# Substitutions in a minibinder against a HEAT repeat protein

The target was a HEAT repeat domain-containing protein from Chloroflexota.

Target sequence: MPEFNEEANKYDELKKMANIATDLQLSGKIRVQAINLLGDMATHESLLVLLNLAANDKLPIEERDLALKRAREIIKKGR

Starting minibinder sequence: PSWAEPFERVLESIPDDADGLIYQAAEVFVEYTEGGDEEAREAFLERLKGSDSPVHRKFAREAEELIAAQ

The two are predicted to dock like this:
């Protein structure tokens, strides 16, 4: 079965979205899309990525706040 | 506890006057730590209440209010 590495693929997706969300050369709209996709993934790992984004003082406050809001939604869904 | 470092990093990064971020972080913290080790959570918040950082103190007070409201 060529798909035994499903966890590695999810990790690669997380790294891609985290890289996009922190790339200040990209537009804020694109960074926000990455943050929203991380929220949609709704895993423990995407939650930790969102917390790391909230800790990033190079990002605009609004994007850090969005990261926290999406993290909170993930936690609520897991209830 | 494994959750302590992520939240310490978030709080370290927040400007003193970004109350919205502080309170949102407190909401996340209380919800994330709910159902876990209550003694560890209390100890963490007690340490932050004694911090020189206004961000730490605001976070801890908000978190305690949220916990008390449960």
């Amino acid at each position: 079965m060529p798909e035994f590495n499903e966890e590695a693929n999810k990790y690669d997706e997380l790294k891609k979205m985290a890289n996009i969300a922190t790339d200040l050369q990209l537009s804020g709209k694109i960074r926000v899309q990455a943050i929203n996709l991380l929220g949609d993934m709704a895993t423990h790992e995407s939650l930790l990525v969102l917390l790391n984004l909230a800790a990033n003082d190079k990002l605009p406050i609004e994007e850090r706040d969005l990261a926290l809001k999406r993290a909170r939604e993930i936690i609520k869904k897991g209830r | 506890p494994s959750w302590a470092e992520p939240f310490e990093r978030v709080l370290e990064s927040i400007p003193d006057d970004a109350d919205g971020l502080i309170y949102q972080a407190a909401e996340v913290f209380v919800e994330y730590t709910e159902g876990g080790d209550e003694e560890a959570r209390e100890a963490f918040l007690e340490r932050l209440k004694g911090s020189d950082s206004p961000v730490h103190r605001k976070f801890a007070r908000e978190a305690e209010e949220l916990i008390a409201a449960q």

All structures and changes in binding described here were predicted, and none was measured.

(1) Binder Val28, which lay in helix 2 against target Leu68 and Arg72, was changed to Tyr. Predicted affinity fell sharply, and the starting design remained the baseline. The variant could not be placed reliably on the target, possibly because an aromatic ring was too large for the space that valine had filled.

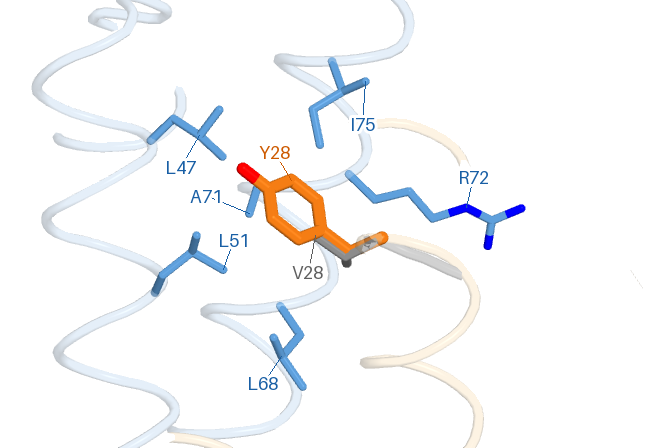
Val28 to Tyr, overlaid on the earlier pose, with the old side chain in gray, the new one in orange, and target Leu47, Leu51, Leu68, Ala71, Arg72 and Ile75 in blue. Dashes in these pictures mark polar contacts in a single prediction; the text counts only contacts that most of the models share.

(2) The substitution Leu21 to Val shortened a binder side chain in helix 2 that touched target Arg64, Asp65 and Leu68. Computed binding went down steeply, so leucine was kept. Valine met target Ile61 and Asp65 but no longer reached Arg64 or Leu68. Elsewhere, binder Gln24 gained a hydrogen bond to target Asp65, while binder Ser13 lost its hold on target Ala55. Leucine's reach probably helped to seat both binder helices.

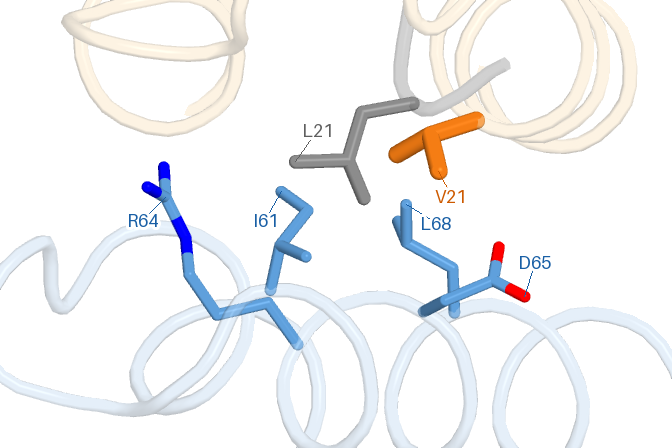
Leu21 to Val, with target Ile61, Arg64, Asp65 and Leu68.

(3) In binder helix 2, Gln24 rested on target Leu68 and Lys69 and was changed to Asn. Predicted binding was about the same, and the baseline stood. Asparagine kept the Leu68 contact and exchanged the one with Lys69 for a hydrogen bond to target Asp65, a trade that may have been roughly even.

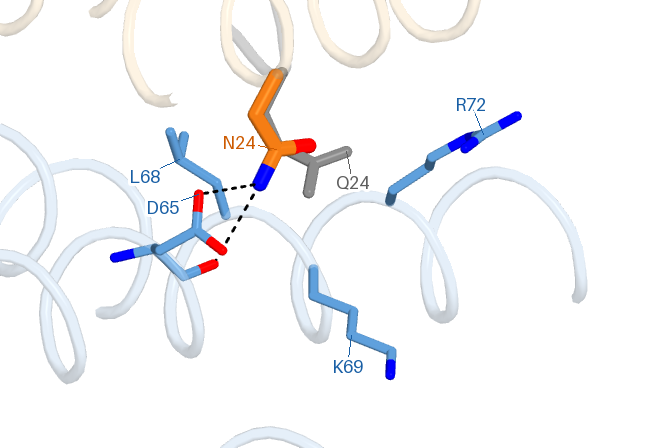
Gln24 to Asn, beside target Asp65, Leu68, Lys69 and Arg72.

(4) Glu31 to Asp shortened an acidic residue in binder helix 2 that lay against target Arg72 and Lys76 and formed a salt bridge with the former. Predicted affinity rose, and this variant became the baseline. Aspartate preserved the salt bridge without the packing contacts. A shorter side chain may have given up less freedom on pairing, although the contacts alone did not explain the gain.

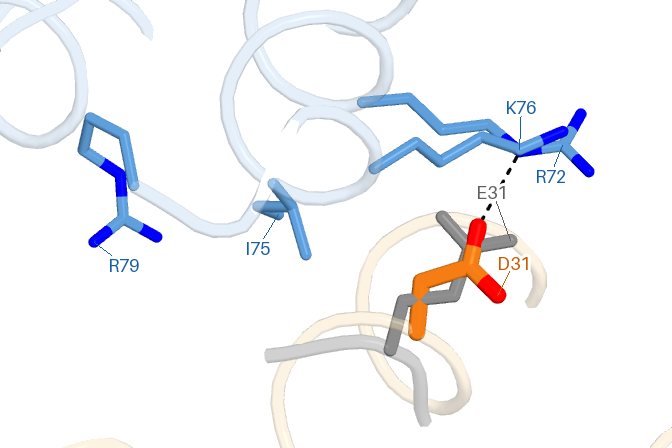
Glu31 to Asp, with target Arg72, Ile75, Lys76 and Arg79.

(5) Glu42 to Arg reversed a charge in binder helix 3, at a position with no lasting target contact. The substitution was predicted to be tolerated without benefit and was not adopted. Arginine also stayed clear of the target, which probably explained why the charge mattered so little.

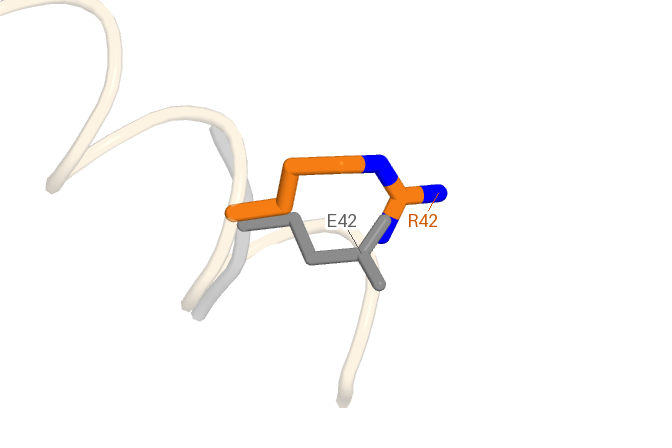
Glu42 to Arg, with no target residue near enough to be drawn.

(6) Binder Ile14, a loop residue that only grazed target Arg64, was changed to Trp. The predicted effect was strongly negative, and isoleucine stayed. No dependable model of the complex emerged. So slight a contact could hardly account for the loss; the bulky indole may instead have disturbed the loop between helices 1 and 2.

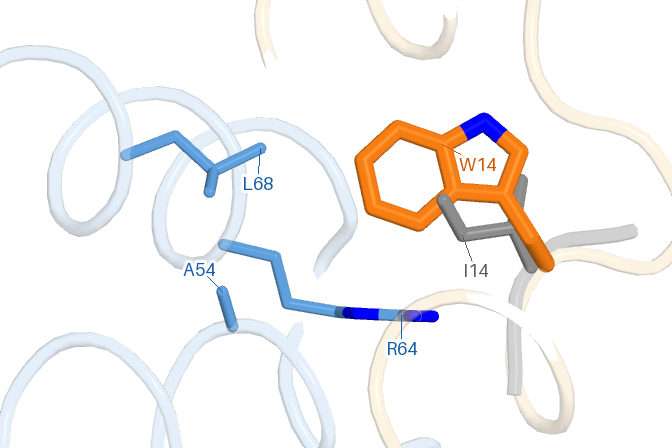
Ile14 to Trp, near target Ala54, Arg64 and Leu68.

(7) Ser13 to Gln altered binder helix 1, where serine sat against target Ala55, hydrogen-bonded to its backbone, and bonded to target Arg64 through both side chain and backbone. Predicted binding was much weaker, and the baseline was retained. The variant's position on the target was uncertain. Glutamine was probably too long to reproduce the close polar network of a small hydroxyl side chain.

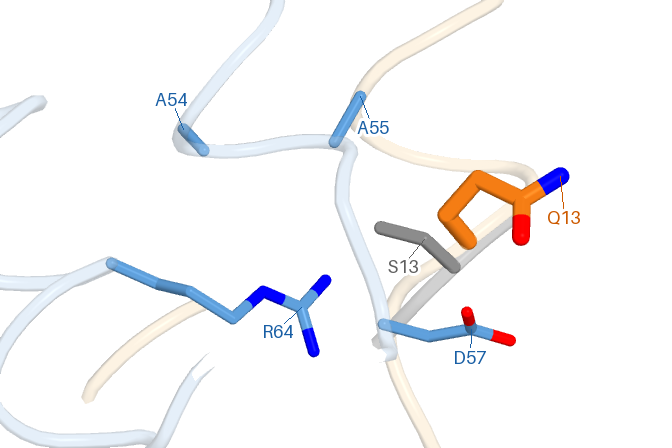
Ser13 to Gln, with target Ala54, Ala55, Asp57 and Arg64.

(8) Binder Arg9 in helix 1, a hydrogen-bond partner of target Asn52, was changed to Ser. This was predicted to be severely damaging and was not carried forward. Serine lost the bond and made only marginal contact with target Ala55. The cost could have come from the missing bond, the shorter side chain or the lost positive charge, which this trial did not separate.

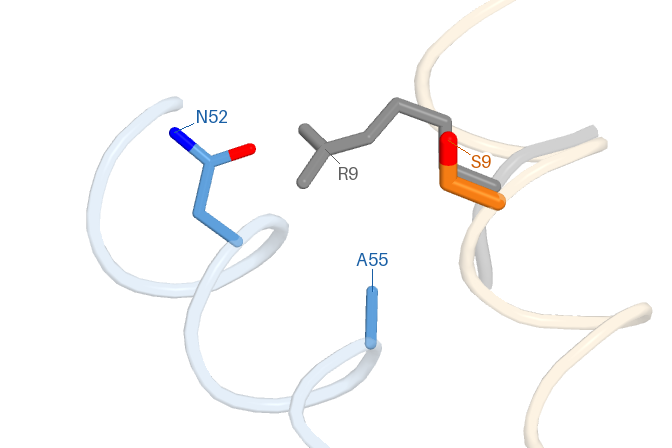
Arg9 to Ser, beside target Asn52 and Ala55.

(9) Gln24 to Ser revisited a site in binder helix 2, where glutamine touched target Leu68 in the current baseline. Computed binding went up, and Ser24 joined Asp31 in the baseline. Serine stayed against Leu68 and hydrogen-bonded to target Asp65. Because asparagine had made the same contacts without a gain, the bond alone seemed an insufficient reason. The smaller serine may have formed it with less strain, though the two trials began from different baselines.

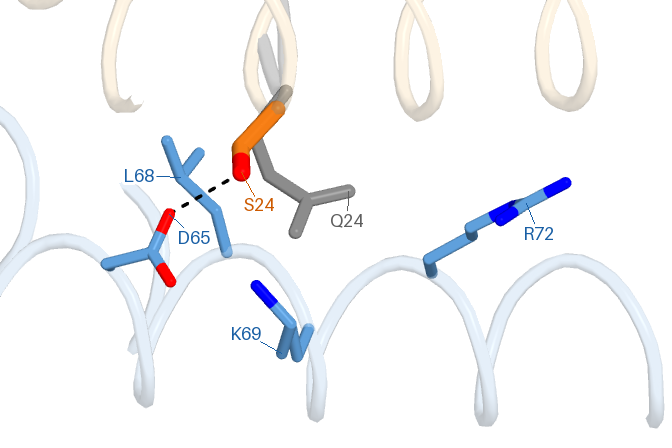
Gln24 to Ser, with target Asp65, Leu68, Lys69 and Arg72.

(10) Glu39 to Asp shortened a residue in binder helix 3 that had no consistent partner on the target. Predicted affinity hardly moved, and glutamate was kept. Aspartate found no partner either, so this conservative change presumably left the interface undisturbed.

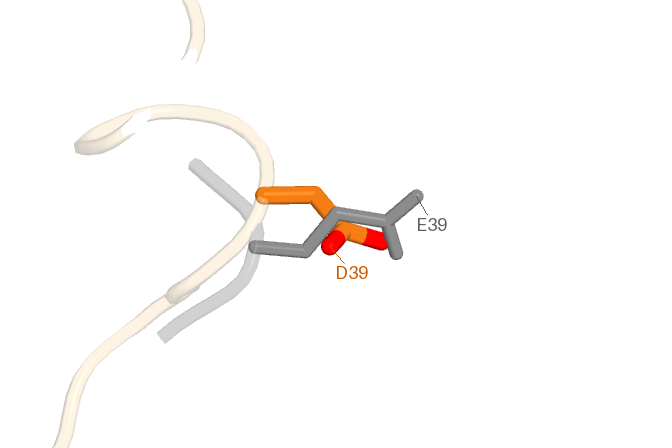
Glu39 to Asp, with no target residue within drawing distance.

(11) Binder Glu34, a loop residue in a salt bridge with target Arg79, was changed to Leu. The predicted effect was neutral, leaving the baseline as it was. Leucine lay against the same arginine, and nonpolar contact may have compensated for the lost charge pair.

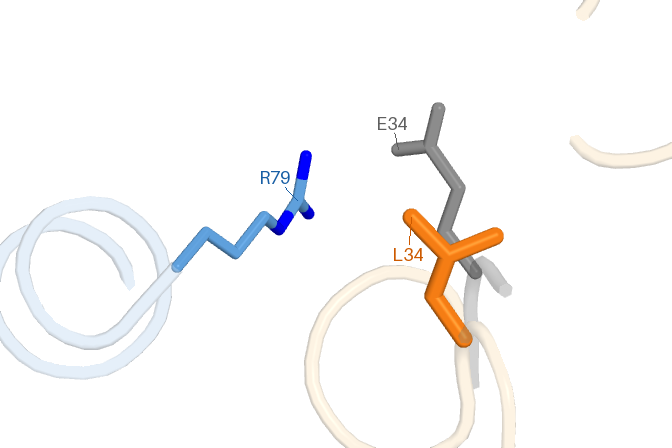
Glu34 to Leu, beside target Arg79.

(12) Asp31 to Tyr put an aromatic ring into binder helix 2. In the current baseline, aspartate formed salt bridges with target Arg72 and Arg79, and also met Arg79 through packing and a backbone hydrogen bond. Predicted affinity fell, so aspartate remained. Tyrosine kept the backbone bond and touched target Arg72, Ile75 and Lys76, but lost the salt bridges. This basic patch appeared to favor a negative charge over broader packing.

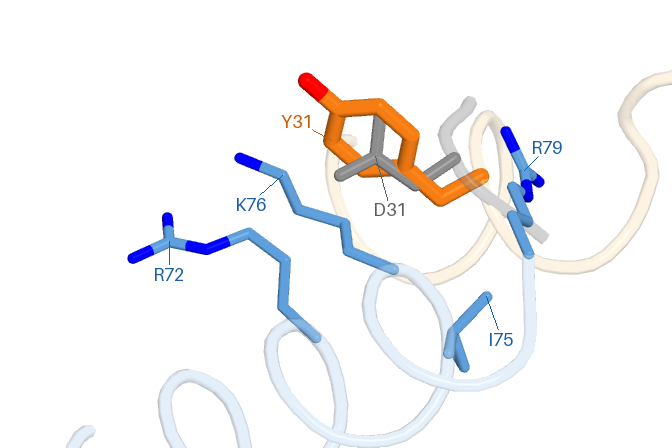
Asp31 to Tyr, with target Arg72, Ile75, Lys76 and Arg79.

(13) Val10 to Ile enlarged a side chain in binder helix 1 that touched target Ala54 and Ala55. The substitution was predicted to be advantageous and entered the baseline. Isoleucine retained those contacts and also reached target Leu51, suggesting that its extra carbon covered the hydrophobic surface more fully.

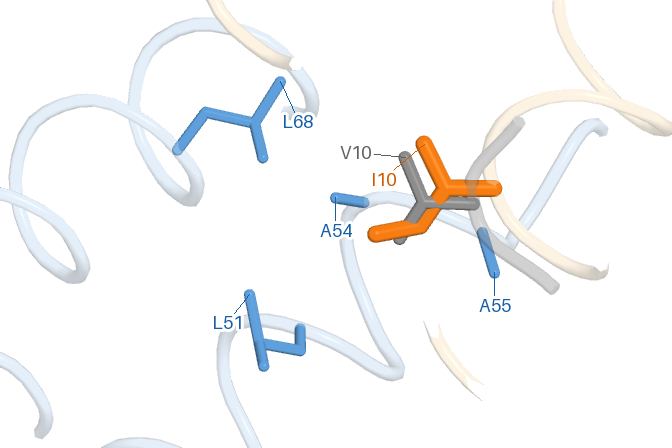
Val10 to Ile, with target Leu51, Ala54, Ala55 and Leu68.

(14) Binder Arg9, which now lay against target Ala55 as well as hydrogen-bonding to Asn52, was changed to Lys. Computed binding held about level, and arginine was retained. Lysine lost the bond and only brushed Ala55, just as serine had. The contacts therefore did not explain their different outcomes. A long, positively charged side chain may have mattered more than the bond, or binder Ile10 may have cushioned the loss.

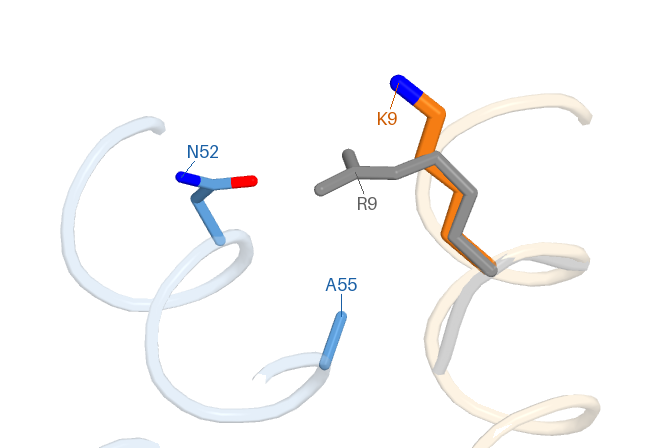
Arg9 to Lys, beside target Asn52 and Ala55.

(15) Ile10 to Glu introduced a charge where binder helix 1 met target Leu51, Ala54 and Ala55. Predicted binding was far weaker, and isoleucine stayed. Glutamate touched only Ala55, while binder Arg9 lost its bond to target Asn52 and binder Ser13 its packing against Ala55. A carboxylate is costly to strip of water, and on this nonpolar patch it probably loosened the neighboring contacts too.

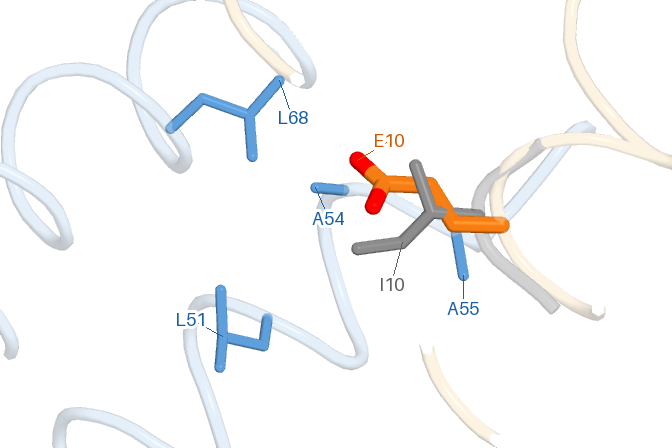
Ile10 to Glu, with target Leu51, Ala54, Ala55 and Leu68.

(16) In binder helix 2, Glu27 lay alongside target Arg72 in a salt bridge and was changed to Asp. Predicted affinity was essentially unchanged, so the baseline stood. Aspartate preserved both the packing and the bridge, suggesting that the flexible arginine could accommodate an acid of either length.

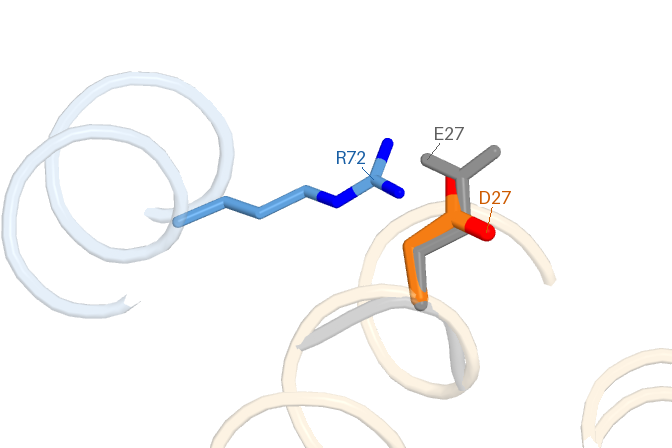
Glu27 to Asp, beside target Arg72.

(17) Tyr32 to Met removed a ring in binder helix 2 that touched target Leu47 and Ile75. The substitution was predicted to be tolerated, with no clear gain, and tyrosine was kept. Methionine held on to Ile75 and met target Leu51 in place of Leu47, apparently an equivalent way to cover this hydrophobic surface.

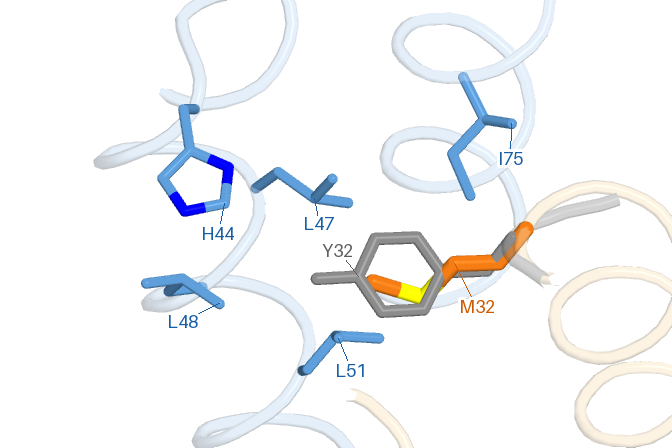
Tyr32 to Met, with target His44, Leu47, Leu48, Leu51 and Ile75.

The best design was the baseline established in trial 13, combining Val10 to Ile, Gln24 to Ser and Glu31 to Asp. Its predicted binding was much stronger than that of the starting design, and its interface was modelled with confidence.

Final minibinder sequence: PSWAEPFERILESIPDDADGLIYSAAEVFVDYTEGGDEEAREAFLERLKGSDSPVHRKFAREAEELIAAQ

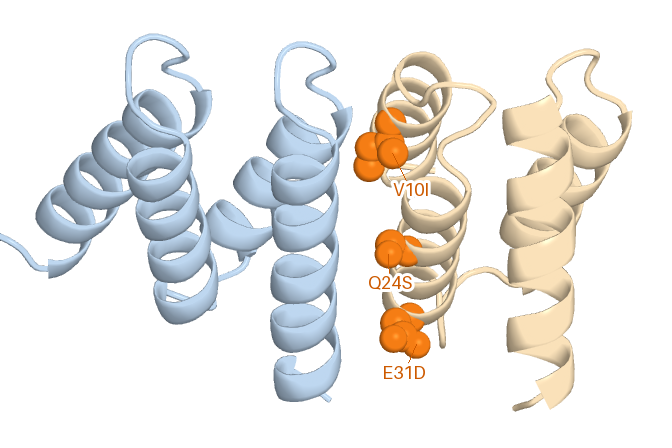
The whole final complex, with the target in pale blue, the binder in pale orange, and the side chains that differ from the start as orange spheres.

Overall, the predictions favored closely fitted aliphatic side chains on binder helices 1 and 2: Ile10 against target Leu51, Ala54 and Ala55, and Leu21 and Val28 around target Leu68. Small hydrogen-bonding residues were preferred nearby, with binder Ser13 engaging target Ala55 and Arg64, and binder Ser24 engaging target Asp65. Target Arg72 and Arg79 were met by acids at binder positions 27, 31 and 34. Aspartate did best at 31, whereas 27 accepted either acid and 34 also accepted leucine. Arginine or lysine served at binder position 9, tyrosine or methionine served at 32, and the substitutions in helix 3 made little difference. In the binder, the predictions argued against added bulk at positions 13, 14 and 28, shortening to serine at 9 or valine at 21, a negative charge at 10, and an aromatic ring in place of the acid at 31.